The target is a TRAM domain-containing protein from Bacillales, and the sequence shown may be a single domain of it. The binder is a nanobody, numbered sequentially along its chain.

Target sequence: MVKTGQTVPLKIKRLGINGEGIGYFKRLIIFVPYALPKEEVLVKITKATPRYAEGELIKVKKTSKDRVVAPCPVYYECGGCQLQHLA

Starting nanobody: QVQLQESGGGLVQAGGSLRLSCAASGSDETFDFMDWDRQAPGKQRELVATIDDDGDADYADSVKGRFTISRDNAKNTVYLQMNSLKPEDTAVYYCNALLLDYYNRLYDYWGQGTQVTVSS

Backbone model:
């Protein structure tokens, strides 16, 4: 089980219906907005339950070919530029 | 309608081996995780081993090197090979499957359990 504030490494497997990245950590499903499939990321846990967690994307260690440079300079901090990272 | 059915439990002497199986019926979906948990008398249920849909496994420290989890996604079946069994492994073993569907609905399914008893 993870704790809020914990940093975990994560490989993103797919997108959820709302465009968020979905990855696995041990027995947990972790939702990570703005992460793309096949990316390897560092995630700060913001909500934790026994079977799922939500996380904030801290760093993209291995990027997707589909990632584009977002025109919004606060893209990773504010959430106001949703889905601009997709090609 | 999704049902998990464990099998392979029983009585075994210390140092022996058992192989547990758990078949899922009622869904064609590949589960995100299939796990084995166990509960010994007077203790809380604990994770033994977990395996994701790509076959990446993780284990409790108490069973590392002795137990191996595997799965067959075509059969929706998870296995636990238990070697070098100790009396401390005596417990009811539960199969668990976790599914996140297309609509982000989370389903957490549990089997009824199978008894493993390790005699000294």
């Amino acid at each position: 089980m993870v704790k809020t504030g914990q940093t975990v490494p994560l490989k993103i497997k797919r997108l959820g219906i709302n465009g968020e990245g979905i990855g696995y950590f041990k027995r947990l499903i972790i939702f990570v907005p703005y992460a793309l499939p096949k990316e390897e990321v560092l995630v700060k846990i913001t909500k934790a339950t026994p079977r799922y967690a939500e996380g904030e994307l801290i760093k993209v260690k291995k990027t997707s070919k589909d990632r584009v440079v977002a025109p919004c300079p606060v893209y990773y901090e504010c959430g106001g530029c949703q889905l601009q990272h997709l090609a | 309608q999704v049902q998990l059915q464990e099998s392979g439990g029983g009585l075994v002497q210390a140092g022996g081996s058992l192989r547990l199986s758990c078949a899922a019926s009622g869904s064609d979906e590949t589960f995100d995780f299939m796990d084995w948990d166990r509960q010994a008398p007077g203790k809380q249920r604990e994770l033994v081993a977990t395996i994701d849909d790509d076959g990446d496994a993780d284990y409790a420290d108490s069973v590392k090197g002795r137990f191996t989890i595997s799965r067959d996604n075509a059969k929706n079946t998870v296995y636990l090979q238990m070697n070098s069994l100790k009396p401390e492994d005596t417990a009811v073993y539960y199969c668990n499957a976790l599914l996140l569907d297309y609509y982000n609905r989370l389903y957490d399914y549990w089997g009824q359990g199978t008894q493993v008893t390790v005699s000294s």

The target site spans strands and loops. It combines basic residues (Lys13, Arg14, Lys26, Arg27, Arg51) with nonpolar and aromatic ones (Ile17, Ile22, Tyr24, Leu28, Ile29, Phe31, Tyr52). Every structure and binding outcome here is predicted, and nothing is measured. Mutations are always in the nanobody, and each design is compared with the parent sequence, the best one so far.

## Design 1

Given Asp52→Asn/Tyr103→Glu/Asp108→Glu, predicted binding rises sharply. The partners stay the same: position 52 rests on target Tyr24, 103 touches Ile17, and 108 forms a salt bridge with Arg51. Binder Asn96 even loses its hydrogen bond to Arg27, and Tyr102 loosens from Ile17. The contacts do not explain the gain. This becomes the parent sequence.

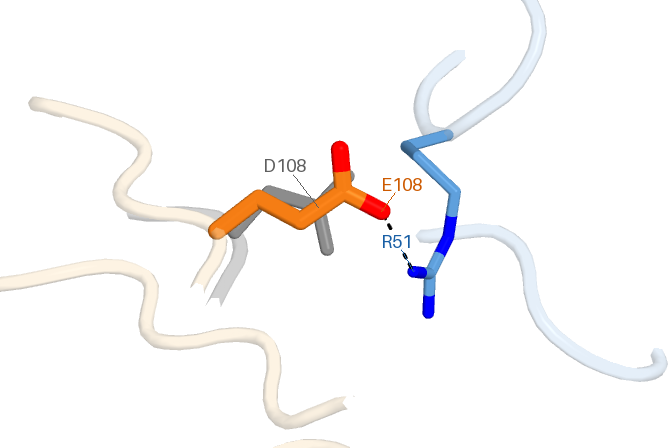
Asp108→Glu beside target Arg51, with the old side chain gray, the new one orange and target residues blue. Throughout, dashed lines are the polar contacts of just the one model drawn; the text counts only contacts that most of the models share.

## Design 2

The predicted effect of Asp35→Thr/Tyr102→Thr/Leu106→Gln is strongly unfavorable, and no reliable complex emerges. In the parent, CDR1's Asp35 pairs with target Arg27 and Arg51, which neutral threonine cannot do electrostatically. Glutamine also puts a polar group where Leu106 meets target Tyr52. Either change could contribute.

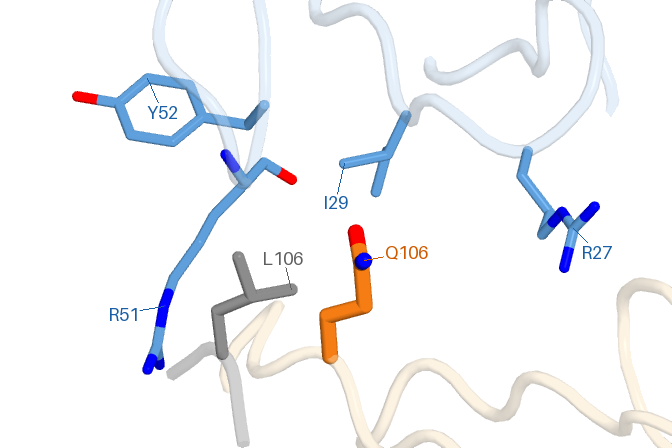
Leu106→Gln with target Arg27, Ile29, Arg51 and Tyr52.

## Design 3

The computed binding call for Phe33→Met/Tyr102→Phe/Asn104→Pro is a large loss, with the binder's placement uncertain. The parent's Phe33 lies against target Tyr24 and the stretch from Lys26 to Ile29, a surface that flexible methionine may fill less well. Proline removes the amide that bonds to target Glu20 and may distort CDR3.

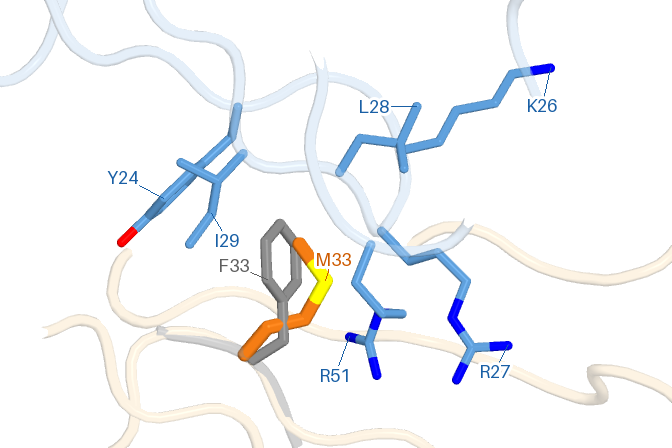
Phe33→Met overlaid on the parent's pose, near target Tyr24, Arg27 and Ile29.

## Design 4

With Asn96→Tyr/Leu106→Ile/Glu108→Arg applied, binding is expected to be greatly reduced. No dependable pose is found. Binder Asn96 and Glu108 both engage target Arg51 in the parent, so a bulky ring and a like charge plausibly disrupt that arrangement.

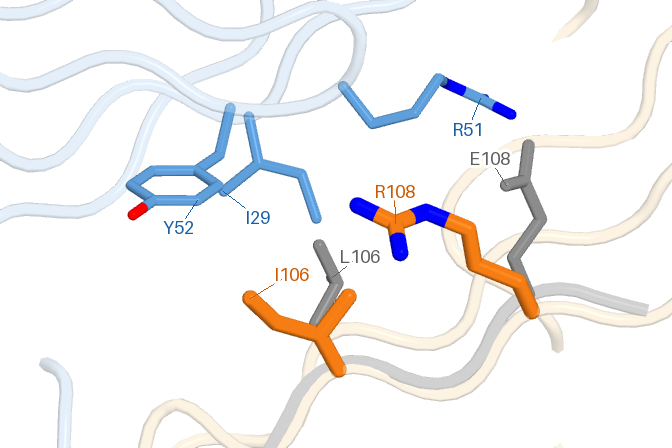
Leu106→Ile/Glu108→Arg overlaid on the parent's pose, with target Ile29, Arg51 and Tyr52.

## Design 5

The Asp32→Leu/Asp53→Trp/Asn96→Tyr variant is predicted to bind far worse than the parent sequence and has no settled position. The two aspartates pair with target Arg14 and Lys13, respectively, and both hydrogen-bond to Tyr24. Hydrophobic replacements cannot supply those bonds, and the asparagine serving Arg51 is gone too.

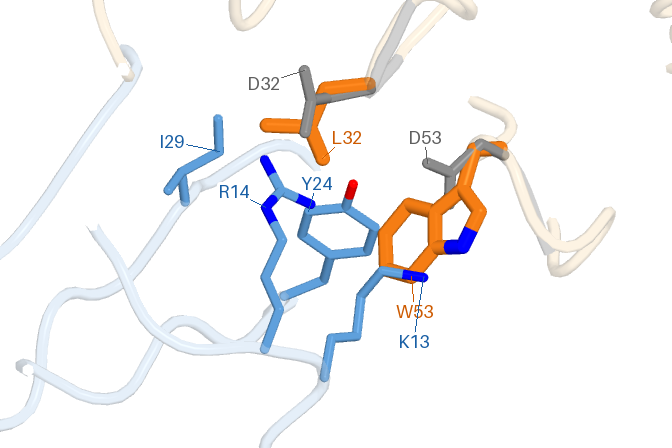
Asp32→Leu/Asp53→Trp overlaid on the parent's pose, with target Lys13, Arg14, Tyr24 and Ile29.

## Design 6

Given Gly55→Leu, modelled binding rises. Neither residue makes lasting contact with the target, so the interface offers no direct explanation. Leucine might restrict the CDR2 backbone next to binder Asp53 and Asp54, which pair with target Lys13. The mutation joins the parent sequence.

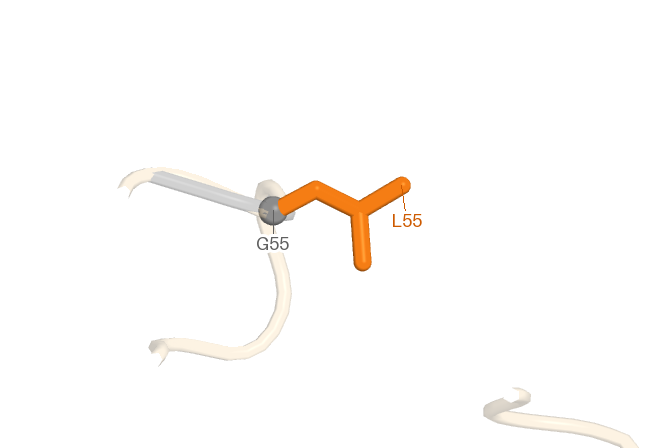
Gly55→Leu, with no target residue close enough to draw.

## Design 7

Asp32→Arg/Phe33→His/Leu100→Val is strongly unfavorable for predicted binding, leaving no trustworthy complex. Arginine puts positive charge where an acid paired with target Arg14, and histidine is smaller and more polar than phenylalanine. Valine shortens the CDR3 side chain that covers target Ile22, Ile29 and Phe31. All three are plausible costs.

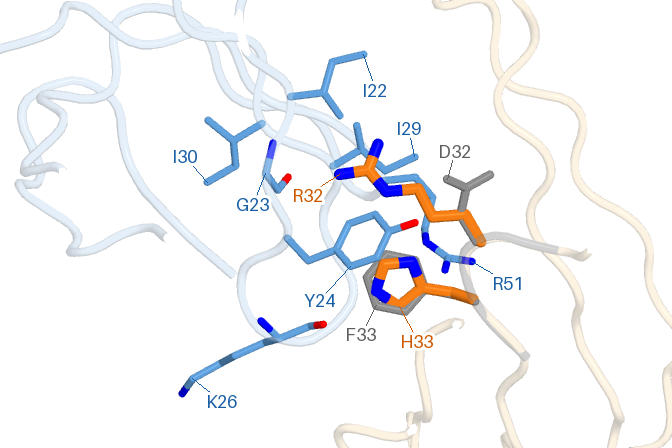
Asp32→Arg/Phe33→His overlaid on the parent's pose, near target Tyr24, Lys26 and Ile29.

## Design 8

The predicted call for Tyr102→Asp is essentially no change. Both side chains only graze target Ile17, which probably explains why swapping a ring for a small acid matters so little. The parent keeps tyrosine.

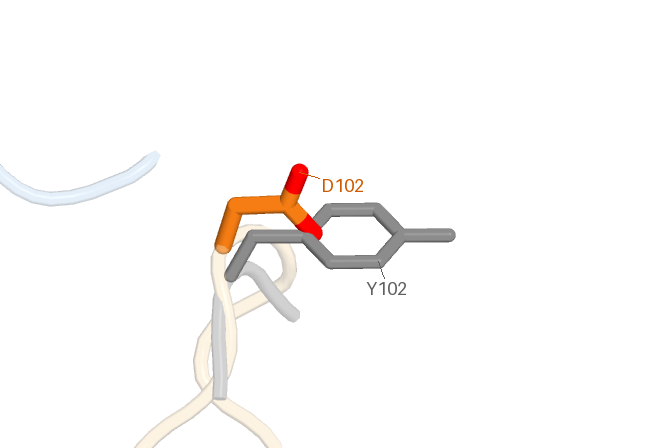
Tyr102→Asp, with no target residue near enough to show.

## Design 9

With Asp32→Val/Asp35→Trp/Leu98→Trp applied, modelled binding is severely reduced and the pose is unresolved. The parent's salt bridges from these aspartates to target Arg14, Arg27 and Arg51 cannot form. Tryptophan may also crowd the space where Leu98 meets target Ile29 and Arg51.

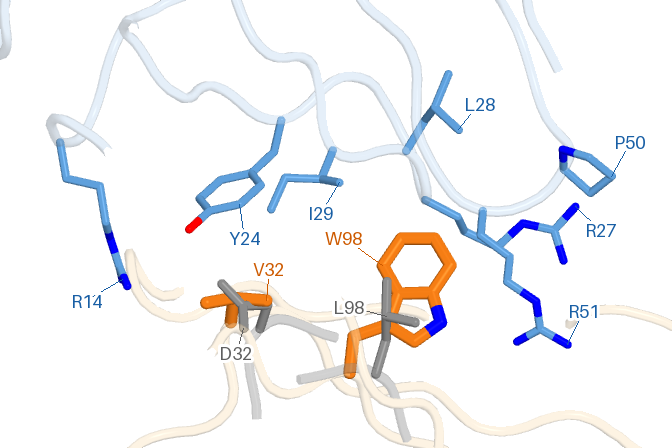
Asp32→Val/Leu98→Trp near target Arg14, Tyr24, Ile29 and Arg51.

## Design 10

The Thr30→Ile variant is predicted to bind about as well as the parent sequence. This CDR1 position has no persistent target contact with either residue, so the added hydrophobicity apparently finds no partner. The parent is unchanged.

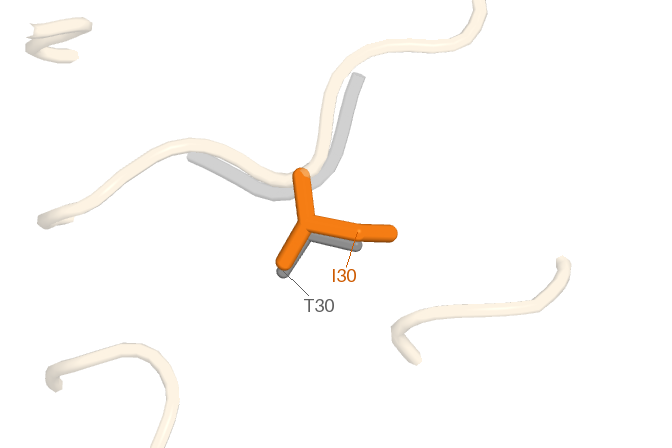
Thr30→Ile, with no target residue within drawing range.

## Design 11

Given Thr50→Ser/Leu100→Met/Asn104→Leu, predicted binding drops steeply. Serine lacks threonine's methyl group and only brushes target Arg27, while Met100 keeps leucine's partners. Leu104 adds contact with target Gly16 and Phe31 but gives up the hydrogen bond to Glu20, and binder Glu103 leaves Ile17. The extra nonpolar contact seemingly fails to offset the other changes.

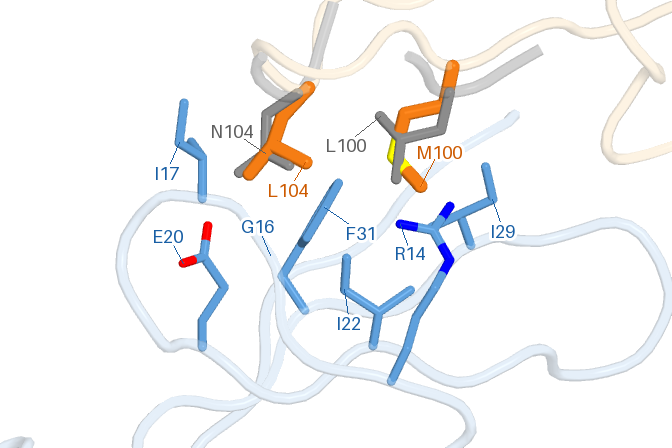
Leu100→Met/Asn104→Leu near target Ile17, Glu20, Ile22, Ile29 and Phe31.

## Design 12

The computed effect of Phe33→Tyr/Asp54→Gln/Leu100→Ile on binding is highly unfavorable, with no credible placement. The substitutions look conservative, but each alters a contact. Tyrosine adds a hydroxyl to a closely surrounded ring, glutamine removes a charge facing target Lys13, and isoleucine shifts the branch point over Ile22, Ile29 and Phe31. Their separate effects are unknown.

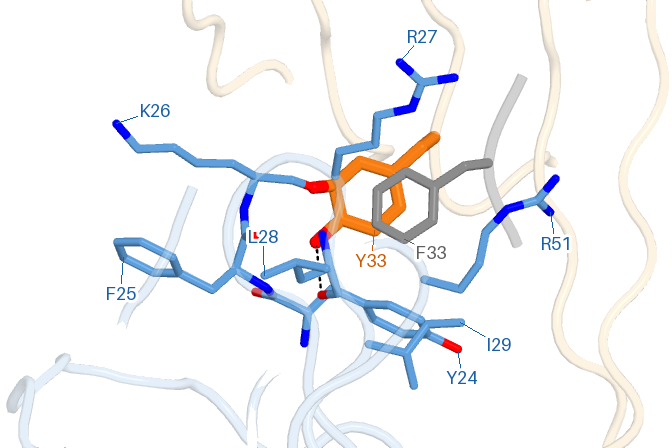
Phe33→Tyr near target Tyr24, Lys26, Arg27, Leu28 and Ile29.

## Design 13

The predicted call for Phe33→Ile/Thr50→Asn/Leu106→Ile is a loss. Ile33 retains target Tyr24, Arg27 and Leu28 but no longer reaches Lys26 or Ile29. Asn50 gains a hydrogen bond to the Lys26 backbone, and Ile106 stays on Tyr52. Binder Asp58 and Asn104 also pick up Lys26 and Phe31, respectively. The missing ring may outweigh these additions.

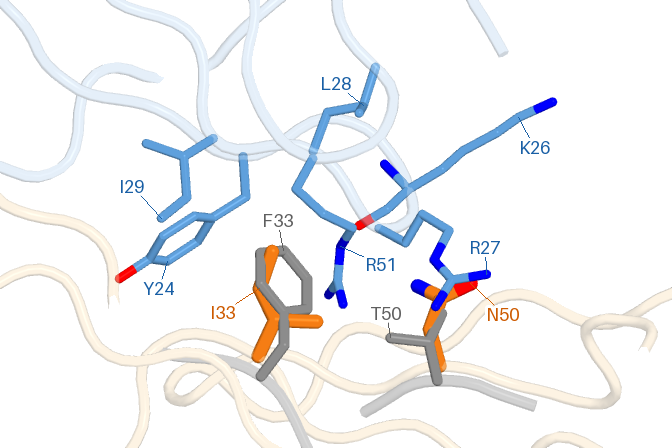
Phe33→Ile/Thr50→Asn near target Tyr24, Lys26, Arg27 and Ile29.

## Design 14

With Asp53→Tyr/Leu100→Tyr/Leu106→Asn applied, expected binding is much reduced, and the complex is poorly defined. Tyr53 cannot form the parent's salt bridge to target Lys13. Tyr100 may be too large for the hydrophobic patch, while Asn106 offers target Tyr52 less nonpolar surface.

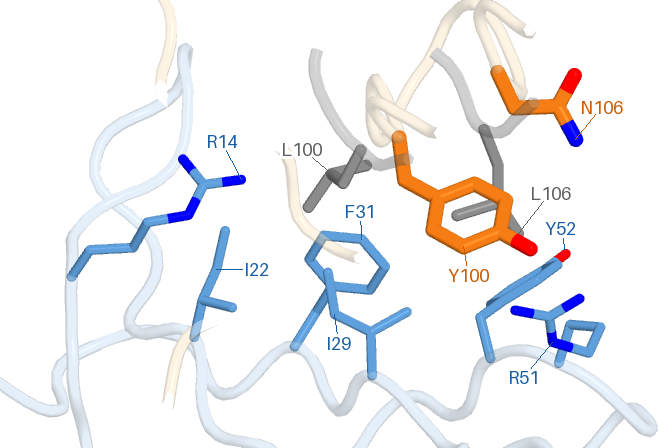
Leu100→Tyr/Leu106→Asn near target Ile22, Ile29, Phe31 and Tyr52.

## Design 15

The Asp32→Asn/Glu103→Tyr/Glu108→Asp variant is predicted to bind worse than the parent sequence. Asn32 preserves the hydrogen bond to target Tyr24 and the contact with Ile29, but loses the Arg14 salt bridge. Positions 103 and 108 revert to their starting residues with the same partners, and binder Tyr102 returns to Ile17. The lost charge pair is a likely cost, though the reversions may matter too.

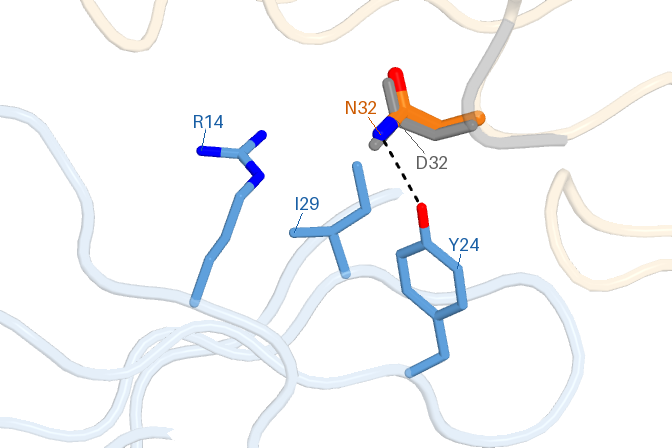
Asp32→Asn with target Arg14, Tyr24 and Ile29.

## Design 16

Given Thr30→Ile/Asp58→Tyr/Asn104→Asp, computed binding rises. Tyr58 lies against target Lys26, which aspartate scarcely reached, and aromatic rings suit lysine's long chain. Asp104 trades the Glu20 hydrogen bond for one to the Ile17 backbone and adds contact with Gly16 and Phe31. Ile30 remains out of contact and was neutral alone, so the gain probably comes from 58, 104 or both. All three enter the parent sequence.

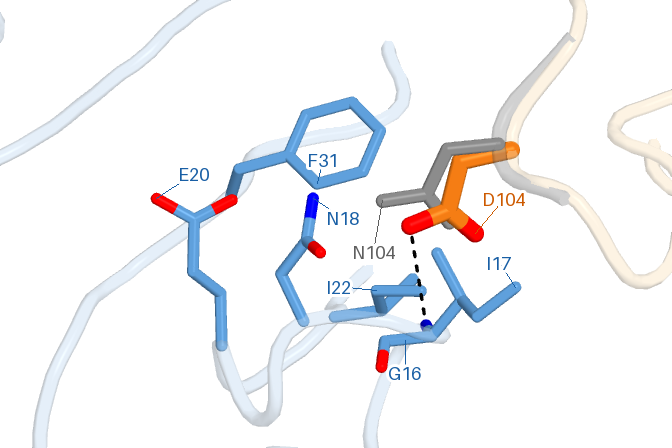
Asn104→Asp near target Gly16, Ile17, Glu20 and Phe31.

## Design 17

Asn52→Ile/Asp53→Met/Leu106→Met has a strongly unfavorable effect on predicted binding. Met53 loses both the salt bridge to target Lys13 and the hydrogen bond to Tyr24, and binder Thr50 slips off Arg27. Ile52 stays on Tyr24, and Met106 additionally reaches Ile29. Binder Asp56 now pairs with Lys13 and Leu100 makes a backbone hydrogen bond to Arg14, but this rearrangement apparently does not compensate.

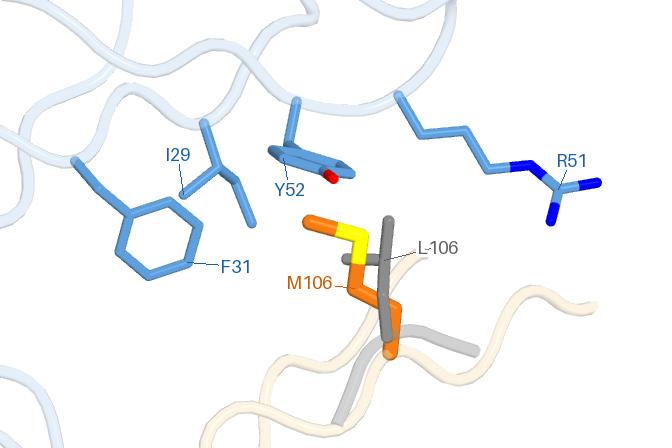
Leu106→Met with target Ile29, Phe31, Arg51 and Tyr52.

## Design 18

The modelled binding call for Tyr58→Arg/Tyr102→Ser/Leu106→Ile is a large loss. Arg58 still touches target Lys26 but now sets like charges together, a possible cause. Ser102 remains peripheral, and Ile106 adds Phe31 to its Tyr52 contact. The contacts alone do not account for so large a drop.

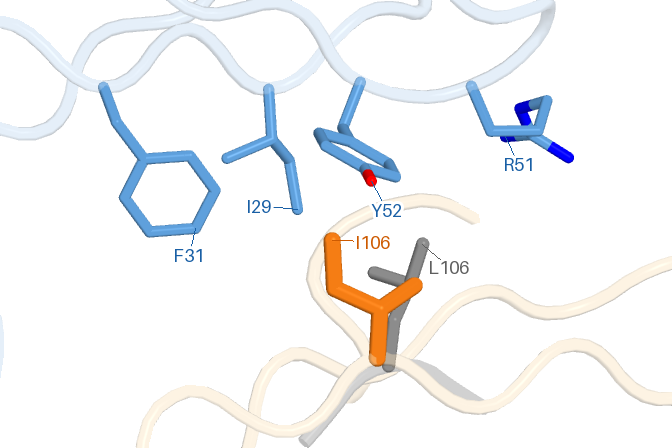
Leu106→Ile with target Ile29, Phe31, Arg51 and Tyr52.

## Final sequence and interface

Design 16 is the best overall, with a confidently modelled interface and far better predicted binding than the start. It carries Thr30→Ile/Asp52→Asn/Gly55→Leu/Asp58→Tyr/Tyr103→Glu/Asn104→Asp/Asp108→Glu.

Final nanobody: QVQLQESGGGLVQAGGSLRLSCAASGSDEIFDFMDWDRQAPGKQRELVATINDDLDAYYADSVKGRFTISRDNAKNTVYLQMNSLKPEDTAVYYCNALLLDYEDRLYEYWGQGTQVTVSS

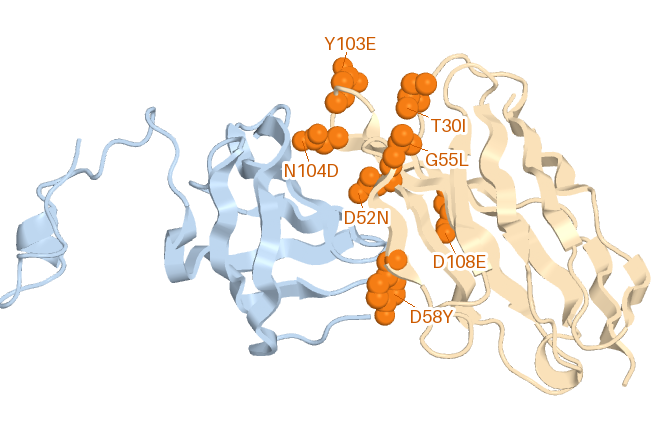
The final complex, with the target pale blue, the nanobody pale orange and side chains that differ from the start as orange spheres.

The predictions favor acids facing the target's basic residues: binder Asp32 at Arg14, Asp53 and Asp54 at Lys13, Asp35 and framework Asp37 at Arg27, and Asp35 and Glu108 at Arg51, supported by Asn96.

They also favor well-fitted nonpolar groups between those charges. Binder Phe33 spans target Tyr24 and Lys26 through Ile29, Leu100 covers Ile22, Ile29 and Phe31, Leu98 meets Ile29 and Arg51, and Leu106 rests on Tyr52. Toward the edges, the preferred combination has Tyr58 on Lys26 and Asp104 bonded to the Ile17 backbone. Leu55 helps without a steady contact, while positions 30 and 102 tolerate the single substitutions tried.

The models argue against removing the paired acids, placing arginine opposite basic residues, or reshaping Phe33 and the contacting leucines, even conservatively. Most of this evidence comes from combined mutations, so it supports the overall pattern more firmly than any one residue.